# Reading a nanobody interface on VapC, substitution by substitution

The target is the ribonuclease VapC from Actinomycetes, possibly a single domain of it: MFYCDTSALMKLVLEEAESTELKDFLRVEHVLASSEIVRTELVRGALRREPGAHRQVEEALRRVRLLTVNEARLTLAGTVPPIGLRSLDAIHLASALRLRDVLTAFVAYDLRLLDAASALGLPIASPGA

The starting binder is a nanobody: QVQLQESGGGLVQAGGSLRLSCAASGSFLGIISMGWYRQAPGKQRELVAAIKVLGNTEYANSVKGRFTISRDNAANTVYLQMNSLKPEDTAVYYCNVQARGPGNRLKLYWGQGTQVTVSS

Predicted starting complex, target first:
């Protein structure tokens, strides 16, 4: 199972330099995983760049299992190292840690987030970067 | 660093068969999946077949029933048996490999490609 953060999912919604390589990398998986926070982050990010992108967001999320943002997840996110991670990145990391036993890779593009994931023993990827 | 060596391409008449091979060598901690993509002139690269380390396979609809992907884990080699070839199968075929490298980082590696030409 691949866990994709918002920056990775955005490359499936809007065409970016990494999009082709990312799609090829993800193709062998039927279902992707992410956090429920992408329902807000992805829509807001996509509409900021392209009016009317709402349909592309819905299409991209069709194959994505969204993990609930509950108290246990938020509590873990509050303490995941390093403490300097942005709160939304920490929520992604805490969500991916929930899936560690089945995780093929944590897919992201921010170097600080990737370093944090790697330090916690998660396999990482940034296709096309 | 992973290196991919492809072989088995060539010219064949429609209805014929070819077997592609791709051997992975180099520095890696483990292979997650291996596969074949193809690109015809003026078209985008498309998945043909993939096989995961656990044996799960995926095929493009256009090749189901005609192509078979298999692998030899001991040799880190993937095969594509292509039967009942059609002129529309003409393309450059690329091996690809998802492999775990240093830092627990997965990467997708590509071969140089091998030409398959199916004459009518």
């Amino acid at each position: 199972m691949f866990y994709c953060d918002t920056s990775a999912l955005m490359k499936l919604v809007l065409e970016e330099a990494e999009s082709t390589e990312l799609k090829d990398f993800l193709r062998v998986e039927h279902v992707l995983a992410s956090s429920e926070i992408v329902r807000t982050e992805l829509v807001r990010g996509a509409l900021r760049r392209e009016p009317g992108a709402h349909r592309q967001v819905e299409e991209a999320l069709r194959r994505v299992r969204l993990l609930t943002v509950n108290e246990a997840r938020l509590t873990l996110a509050g303490t995941v190292p390093p403490i300097g991670l942005r709160s939304l990145d920490a929520i992604h990391l805490a969500s991916a840690l929930r899936l560690r036993d089945v995780l093929t890779a944590f897919v992201a593009y921010d170097l600080r987030l990737l370093d944090a994931a790697s330090a916690l023993g998660l396999p990482i990827a940034s296709p096309g970067a | 660093q992973v290196q991919l060596q492809e072989s088995g391409g060539g010219l064949v008449q429609a209805g014929g068969s070819l077997r592609l091979s791709c051997a992975a060598s180099g520095s890696f901690l483990g292979i997650i999946s291996m596969g074949w993509y193809r690109q015809a002139p003026g078209k985008q690269r498309e998945l043909v077949a993939a096989i995961k380390v656990l044996g799960n396979t995926e095929y493009a609809n256009s090749v189901k029933g005609r192509f078979t992907i298999s692998r030899d884990n001991a040799a880190n080699t993937v095969y594509l048996q292509m039967n009942s070839l059609k002129p529309e199968d003409t393309a450059v075929y690329y091996c690809n490999v998802q492999a775990r490298g240093p830092g627990n980082r997965l990467k997708l590696y590509w071969g140089q490609g091998t030409q398959v030409t199916v004459s009518s």

Residues are numbered sequentially along each chain, with no antibody numbering scheme. The site spans a target helix bearing Glu21, Asp24 and Phe25, the following loop from Val28 to His30, a patch around Phe2, Thr104 and Ala105, and a loop from Gly121 to Ser126. The binder lays CDR3 across Phe25 and Ile124, while its framework meets Asp24.

Every structure and outcome here is computed from a model of the interface, and none is measured. Each candidate is built on the best design so far and compared with it.

## Candidate 1

Q: What does E58D + R100W + L108Q do?

A: The calculation strongly disfavors it, and no reliable pose emerges. Binder Leu108 had rested on target Asp24 and Phe25, while the other two positions made little contact. The three effects cannot be separated.

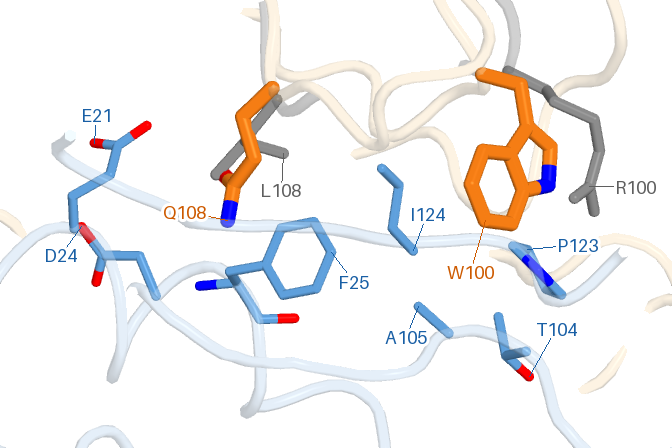
R100W and L108Q, overlaid on the earlier pose near target Asp24, Phe25 and Thr104, with old side chains gray, new ones orange and target residues blue. The close-ups each come from a single predicted structure, whose polar contacts are dashed; some don't hold up in repeat predictions, and the text doesn't count them.

## Candidate 2

Q: How does E58G + L106Y fare?

A: It is heavily disfavored, with no dependable placement. Binder Glu58 only grazed target Arg27, but Leu106 packed against target Phe25 and Thr104 and shared a backbone hydrogen bond with Ile124. A bulkier, polar-tipped tyrosine may fit poorly there.

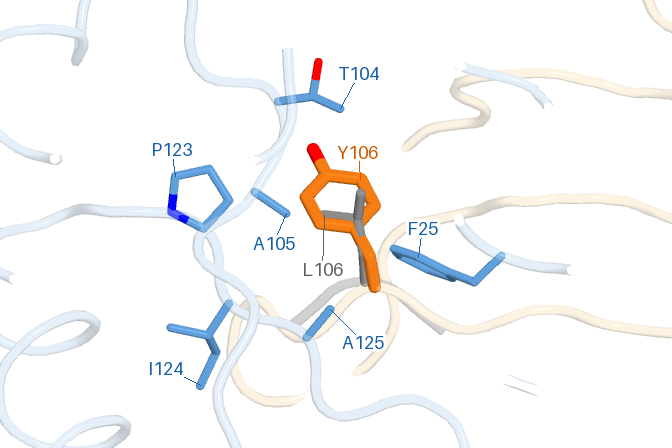
L106Y near target Phe25, Thr104 and Ile124.

## Candidate 3

Q: What about R100Y + N104G + K107N, all in CDR3?

A: The calculation disfavors the set. Binder Tyr100 gains a hydrogen bond to the backbone of target Thr104, and position 107 still just brushes Phe25. Gly104, however, loses asparagine's packing on target Pro123 and its backbone bond to Ile124, perhaps because glycine loosens the loop.

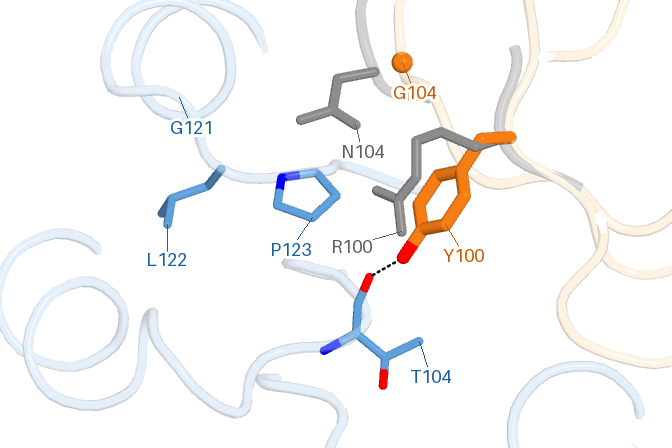
N104G and R100Y beside target Thr104 and Pro123.

## Candidate 4

Q: What follows from R105I + L106F + L108R?

A: It is sharply disfavored, leaving the pose uncertain. All three binder residues had gripped the target: Arg105 at Ile124 and Ser126, both leucines at Phe25. Any of these changes could be responsible.

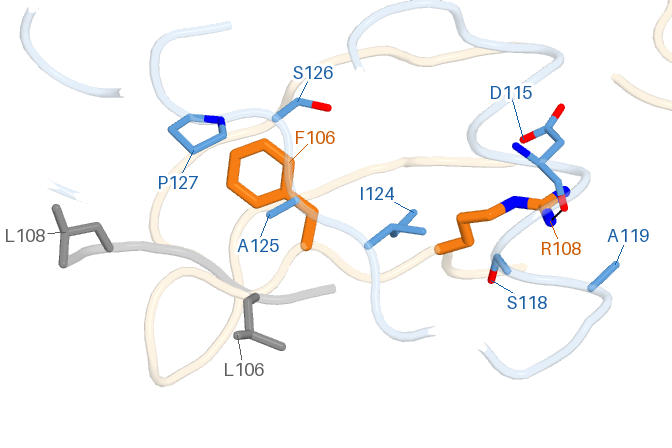
L106F and L108R, with target Ser118, Ile124 and Ser126.

## Candidate 5

Q: How is I32T + G103L + L108F judged?

A: This combination is disfavored. Binder Phe108 covers target Asp24 and Phe25 as leucine did, while positions 32 and 103 lose faint touches with target Thr104 and Ile124, respectively. The contacts offer no clear explanation.

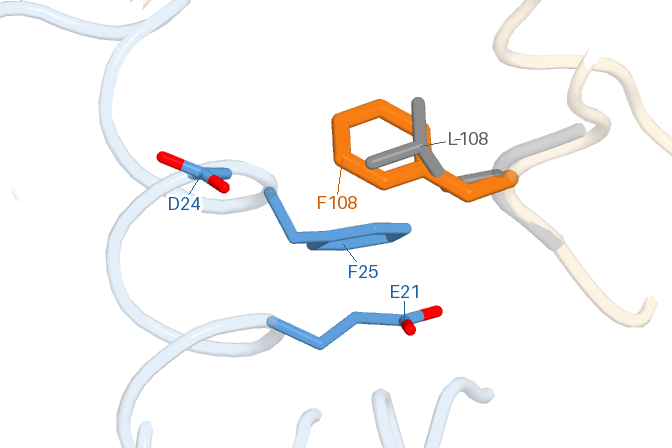
L108F beside target Glu21, Asp24 and Phe25.

## Candidate 6

Q: What happens with G103Y + N104Q?

A: The calculation comes down hard against it and finds no convincing pose. Both side chains grow where CDR3 runs along target Pro123 and Ile124, which may disturb the backbone pairing.

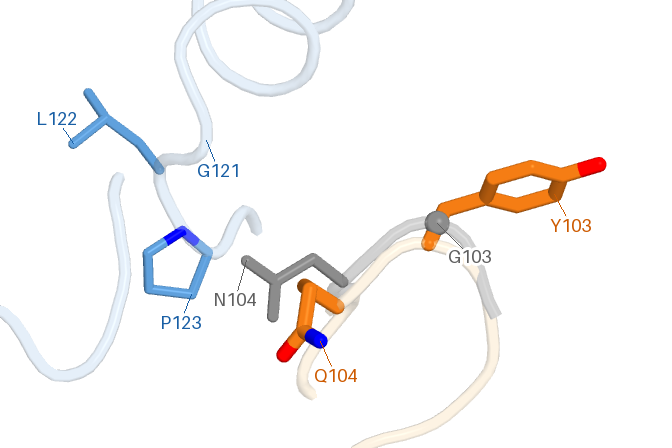
N104Q and G103Y near target Gly121, Leu122 and Pro123.

## Candidate 7

Q: What does I32Y + Q98L bring?

A: The calculation favors it, and both substitutions carry forward. In CDR1, Tyr32 turns a glancing contact into packing on target Thr104, with hydrogen bonds to it and Glu29. In CDR3, Leu98 gives up glutamine's bond to the backbone of target Phe25 but packs on both Phe25 and Val28, a nonpolar surface that should suit leucine. Binder Glu58 also engages target His30, although a few other contacts lapse.

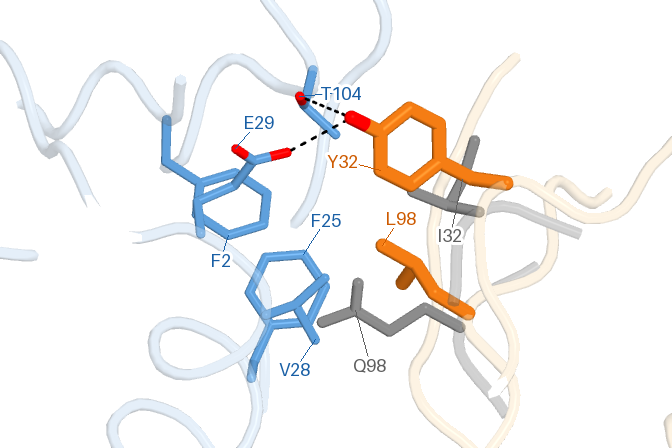
Q98L and I32Y among target Phe25, Val28, Glu29 and Thr104.

## Candidate 8

Q: How does N104K + L106R compare?

A: It is strongly disfavored, and the binder finds no settled position. Both original residues formed backbone bonds with target Ile124. Replacing Leu106 also puts a charge where target Phe25 was covered, a plausible cost.

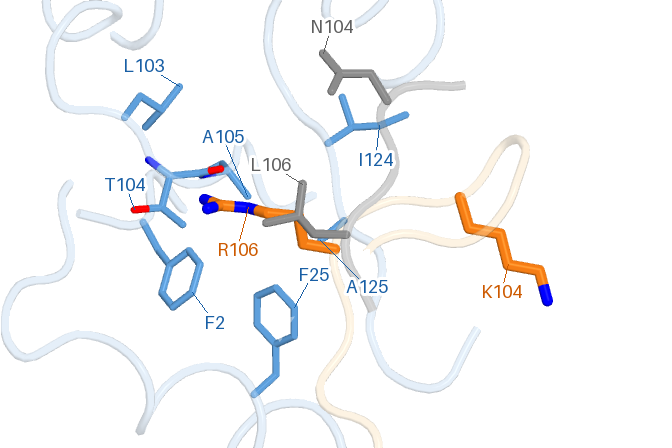
L106R and N104K, overlaid on the earlier pose near target Phe25 and Ile124.

## Candidate 9

Q: What is the effect of S33A + K107F?

A: The pair is disfavored by the calculation. Binder Ser33 and Lys107 lightly touched target Val28 and Phe25, respectively, and neither replacement holds a lasting contact. Such small losses hardly explain the result.

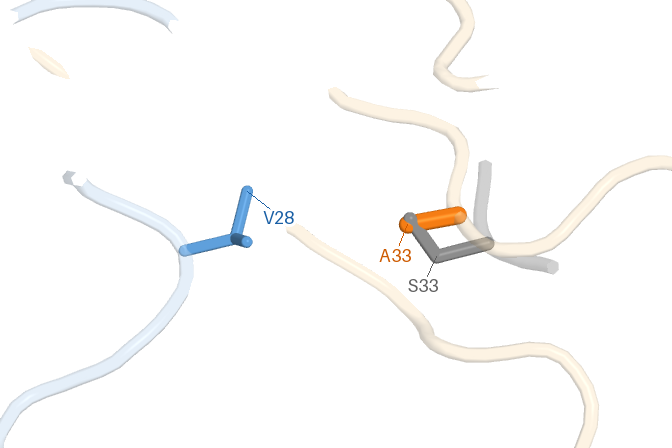
S33A near target Val28.

## Candidate 10

Q: And S33W + N104Q?

A: It is heavily disfavored, without a trustworthy pose. Tryptophan may crowd the spot beside target Val28. Gln104 has now appeared in two candidates lacking a pose, though never alone.

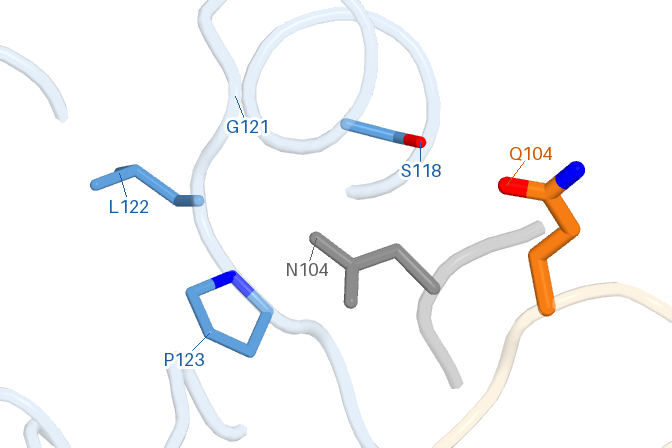
N104Q near target Ser118, Gly121 and Pro123.

## Candidate 11

Q: What does N104D do alone?

A: The calculation disfavors it. Binder Asp104 still packs on target Pro123, but its backbone bond to Ile124 disappears, as does the bond from binder Gly103 to target Ser118. A negative charge may sit badly near this loop's backbone carbonyls.

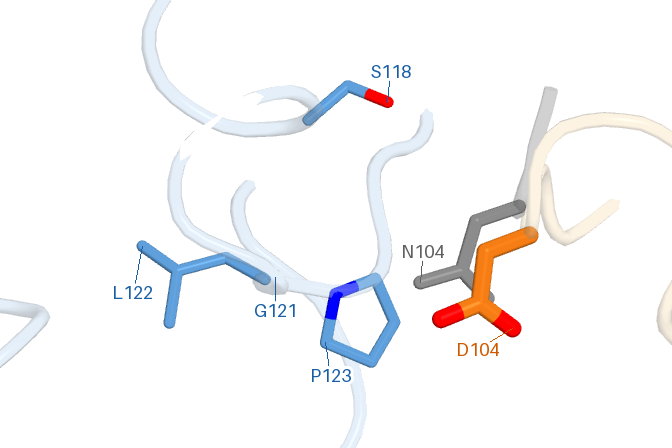
N104D beside target Ser118, Gly121 and Pro123.

## Candidate 12

Q: Where does Y32L land?

A: The calculation is essentially indifferent, and Tyr32 stays. Leucine loses the hydrogen bonds to target Glu29 and Thr104, while binder Asn104 and Leu106 pick up contacts. Tyrosine's bonds seem dispensable, suggesting that Q98L may account for much of candidate 7's gain.

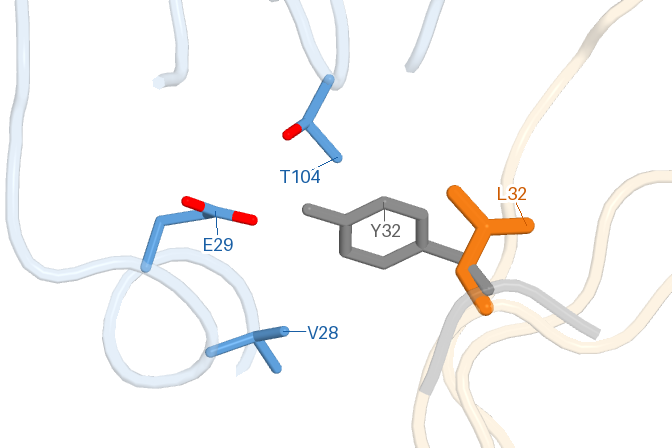
Y32L near target Val28, Glu29 and Thr104.

## Candidate 13

Q: What comes of K52N in CDR2?

A: It is strongly disfavored. Binder Lys52 formed a salt bridge with target Glu29, whereas the shorter, neutral asparagine makes no persistent contact. As the only substitution, it points to this charge pair as an anchor.

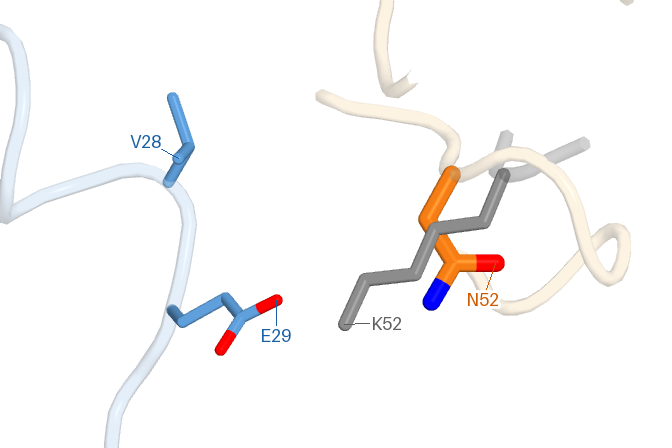
K52N near target Val28 and Glu29.

## Candidate 14

Q: How does L108S fare?

A: The calculation favors it, so it joins the best design so far. Binder Ser108 trades packing on target Asp24, Phe25 and Val28 for a hydrogen bond to Glu21. Framework Tyr37 and Arg45 both gain contacts with target Asp24, so a small polar residue may let the framework settle against the acidic helix.

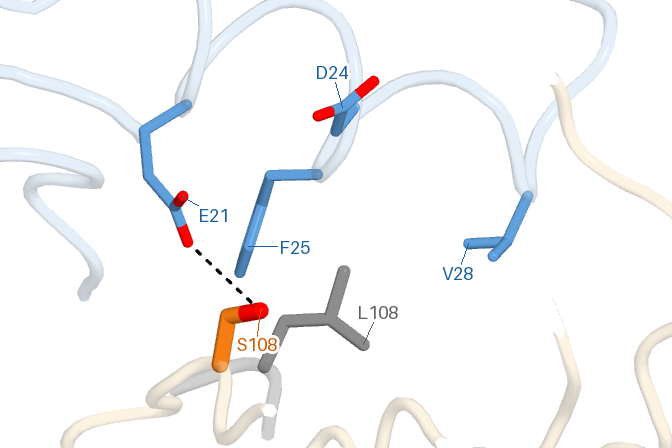
L108S beside target Glu21, Asp24, Phe25 and Val28.

## Candidate 15

Q: What changes with L54N + N104R?

A: The calculation sees little difference, and neither is kept. Binder position 54 has no stable contact either way. Arg104 keeps the packing on target Pro123 and bonds to the backbone of Gly121, but the backbone bond to Ile124 is lost, perhaps an even trade.

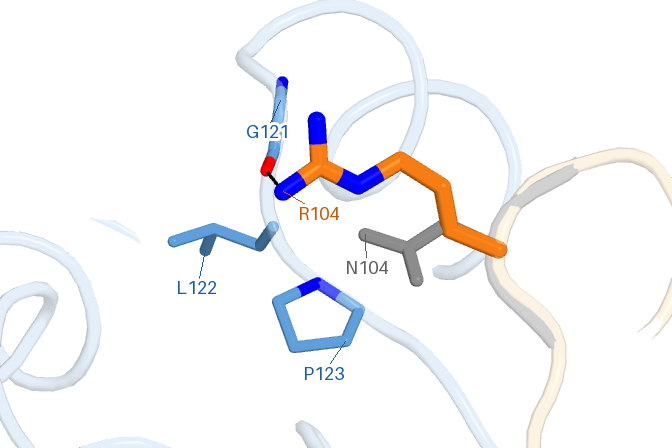
N104R beside target Gly121, Leu122 and Pro123.

## Candidate 16

Q: What about R100K + S108V?

A: It is sharply disfavored. Binder Arg100 had come to bond with the backbone of target Thr104, and lysine does not. Val108 swaps the bond to target Glu21 for packing on Phe25 and Val28, while binder Tyr37 leaves Asp24. This fits a preference for serine at 108, though both substitutions may contribute.

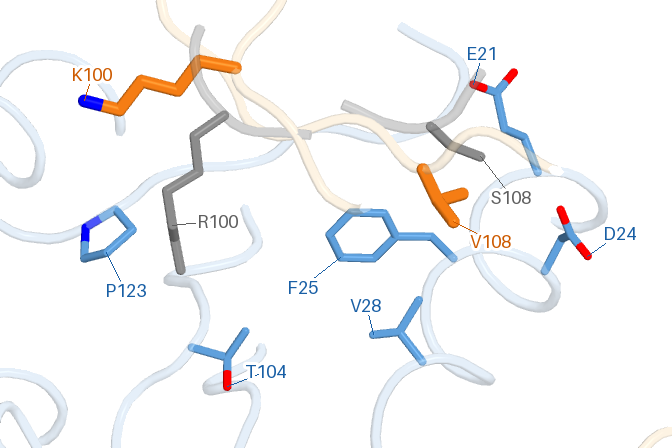
S108V and R100K, with target Glu21, Phe25, Val28 and Thr104.

## Candidate 17

Q: How does V53S + R100Y + N104R turn out?

A: It is favored by the calculation, and all three are adopted. Binder Arg104 bonds to the backbone of target Gly121 and this time keeps both the Pro123 packing and the Ile124 backbone bond. Tyr100 preserves the bond to target Thr104, and position 53 stays off the target. The fuller hold on the loop may help, but no substitution can claim sole credit.

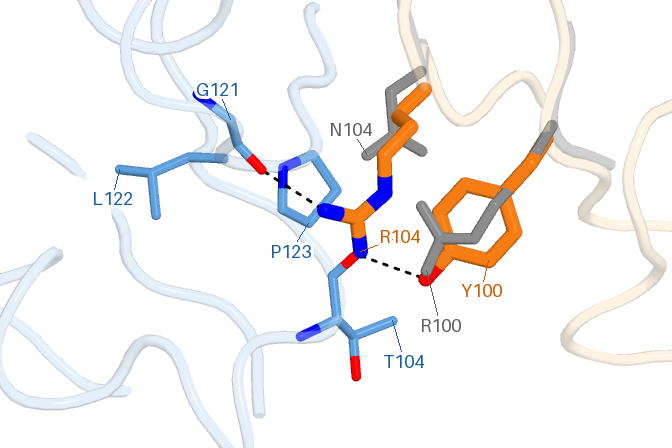
N104R and R100Y beside target Thr104, Gly121 and Pro123.

## Candidate 18

Q: What does Y32F + R105K + L106A do?

A: The calculation strongly disfavors it, and no reliable pose remains. Phe32 lacks the hydroxyl for target Glu29, and Lys105 alters a residue lying on Ile124. Since Y32L was tolerated, a likelier cause is shrinking binder Leu106, which packed on target Phe2, Phe25 and Ala105.

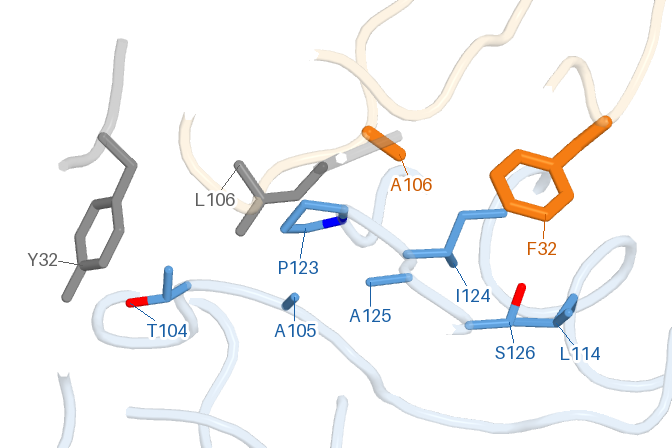
L106A and Y32F, with target Thr104, Ala105 and Ile124.

## What this target wants

The best design overall is candidate 17, carrying I32Y + V53S + Q98L + R100Y + N104R + L108S: QVQLQESGGGLVQAGGSLRLSCAASGSFLGIYSMGWYRQAPGKQRELVAAIKSLGNTEYANSVKGRFTISRDNAANTVYLQMNSLKPEDTAVYYCNVLAYGPGRRLKSYWGQGTQVTVSS

The calculation favors it over the start by a wide margin and models its interface with confidence.

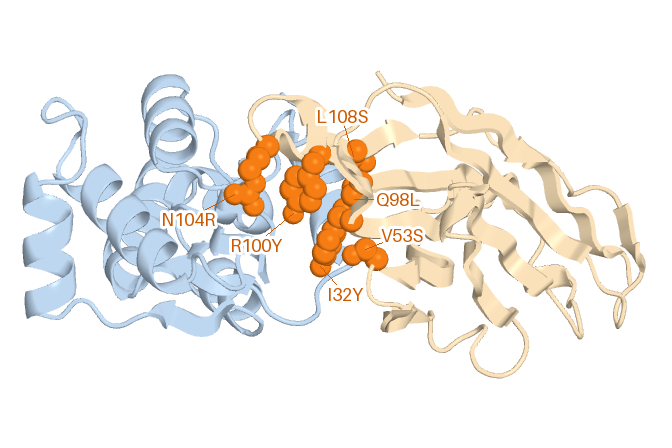
The final complex, with the target pale blue, the binder pale orange and side chains that differ from the start as orange spheres.

The predictions favor a nonpolar center, with binder Leu98 on target Phe25 and Val28, and Leu106 on Phe2, Phe25 and Ala105. Every candidate replacing Leu106 loses its pose, though always alongside other substitutions.

Around that center, they favor polar partners for the target's acids: binder Lys52 for Glu29, Arg45 for Glu21 and Asp24, and a small serine at 108, with framework Tyr37 and Trp110 against the helix. Position 32 accepts tyrosine or leucine.

They also favor CDR3 backbone pairing with target Ile124 through positions 104 and 106, with binder Arg104 reaching Gly121 and Tyr100 bonding to Thr104. For predicted binding, avoid losing the lysine at 52 or putting aspartate at 104, and be wary of glycine or glutamine at 104 and of nonpolar or bulky side chains at 108.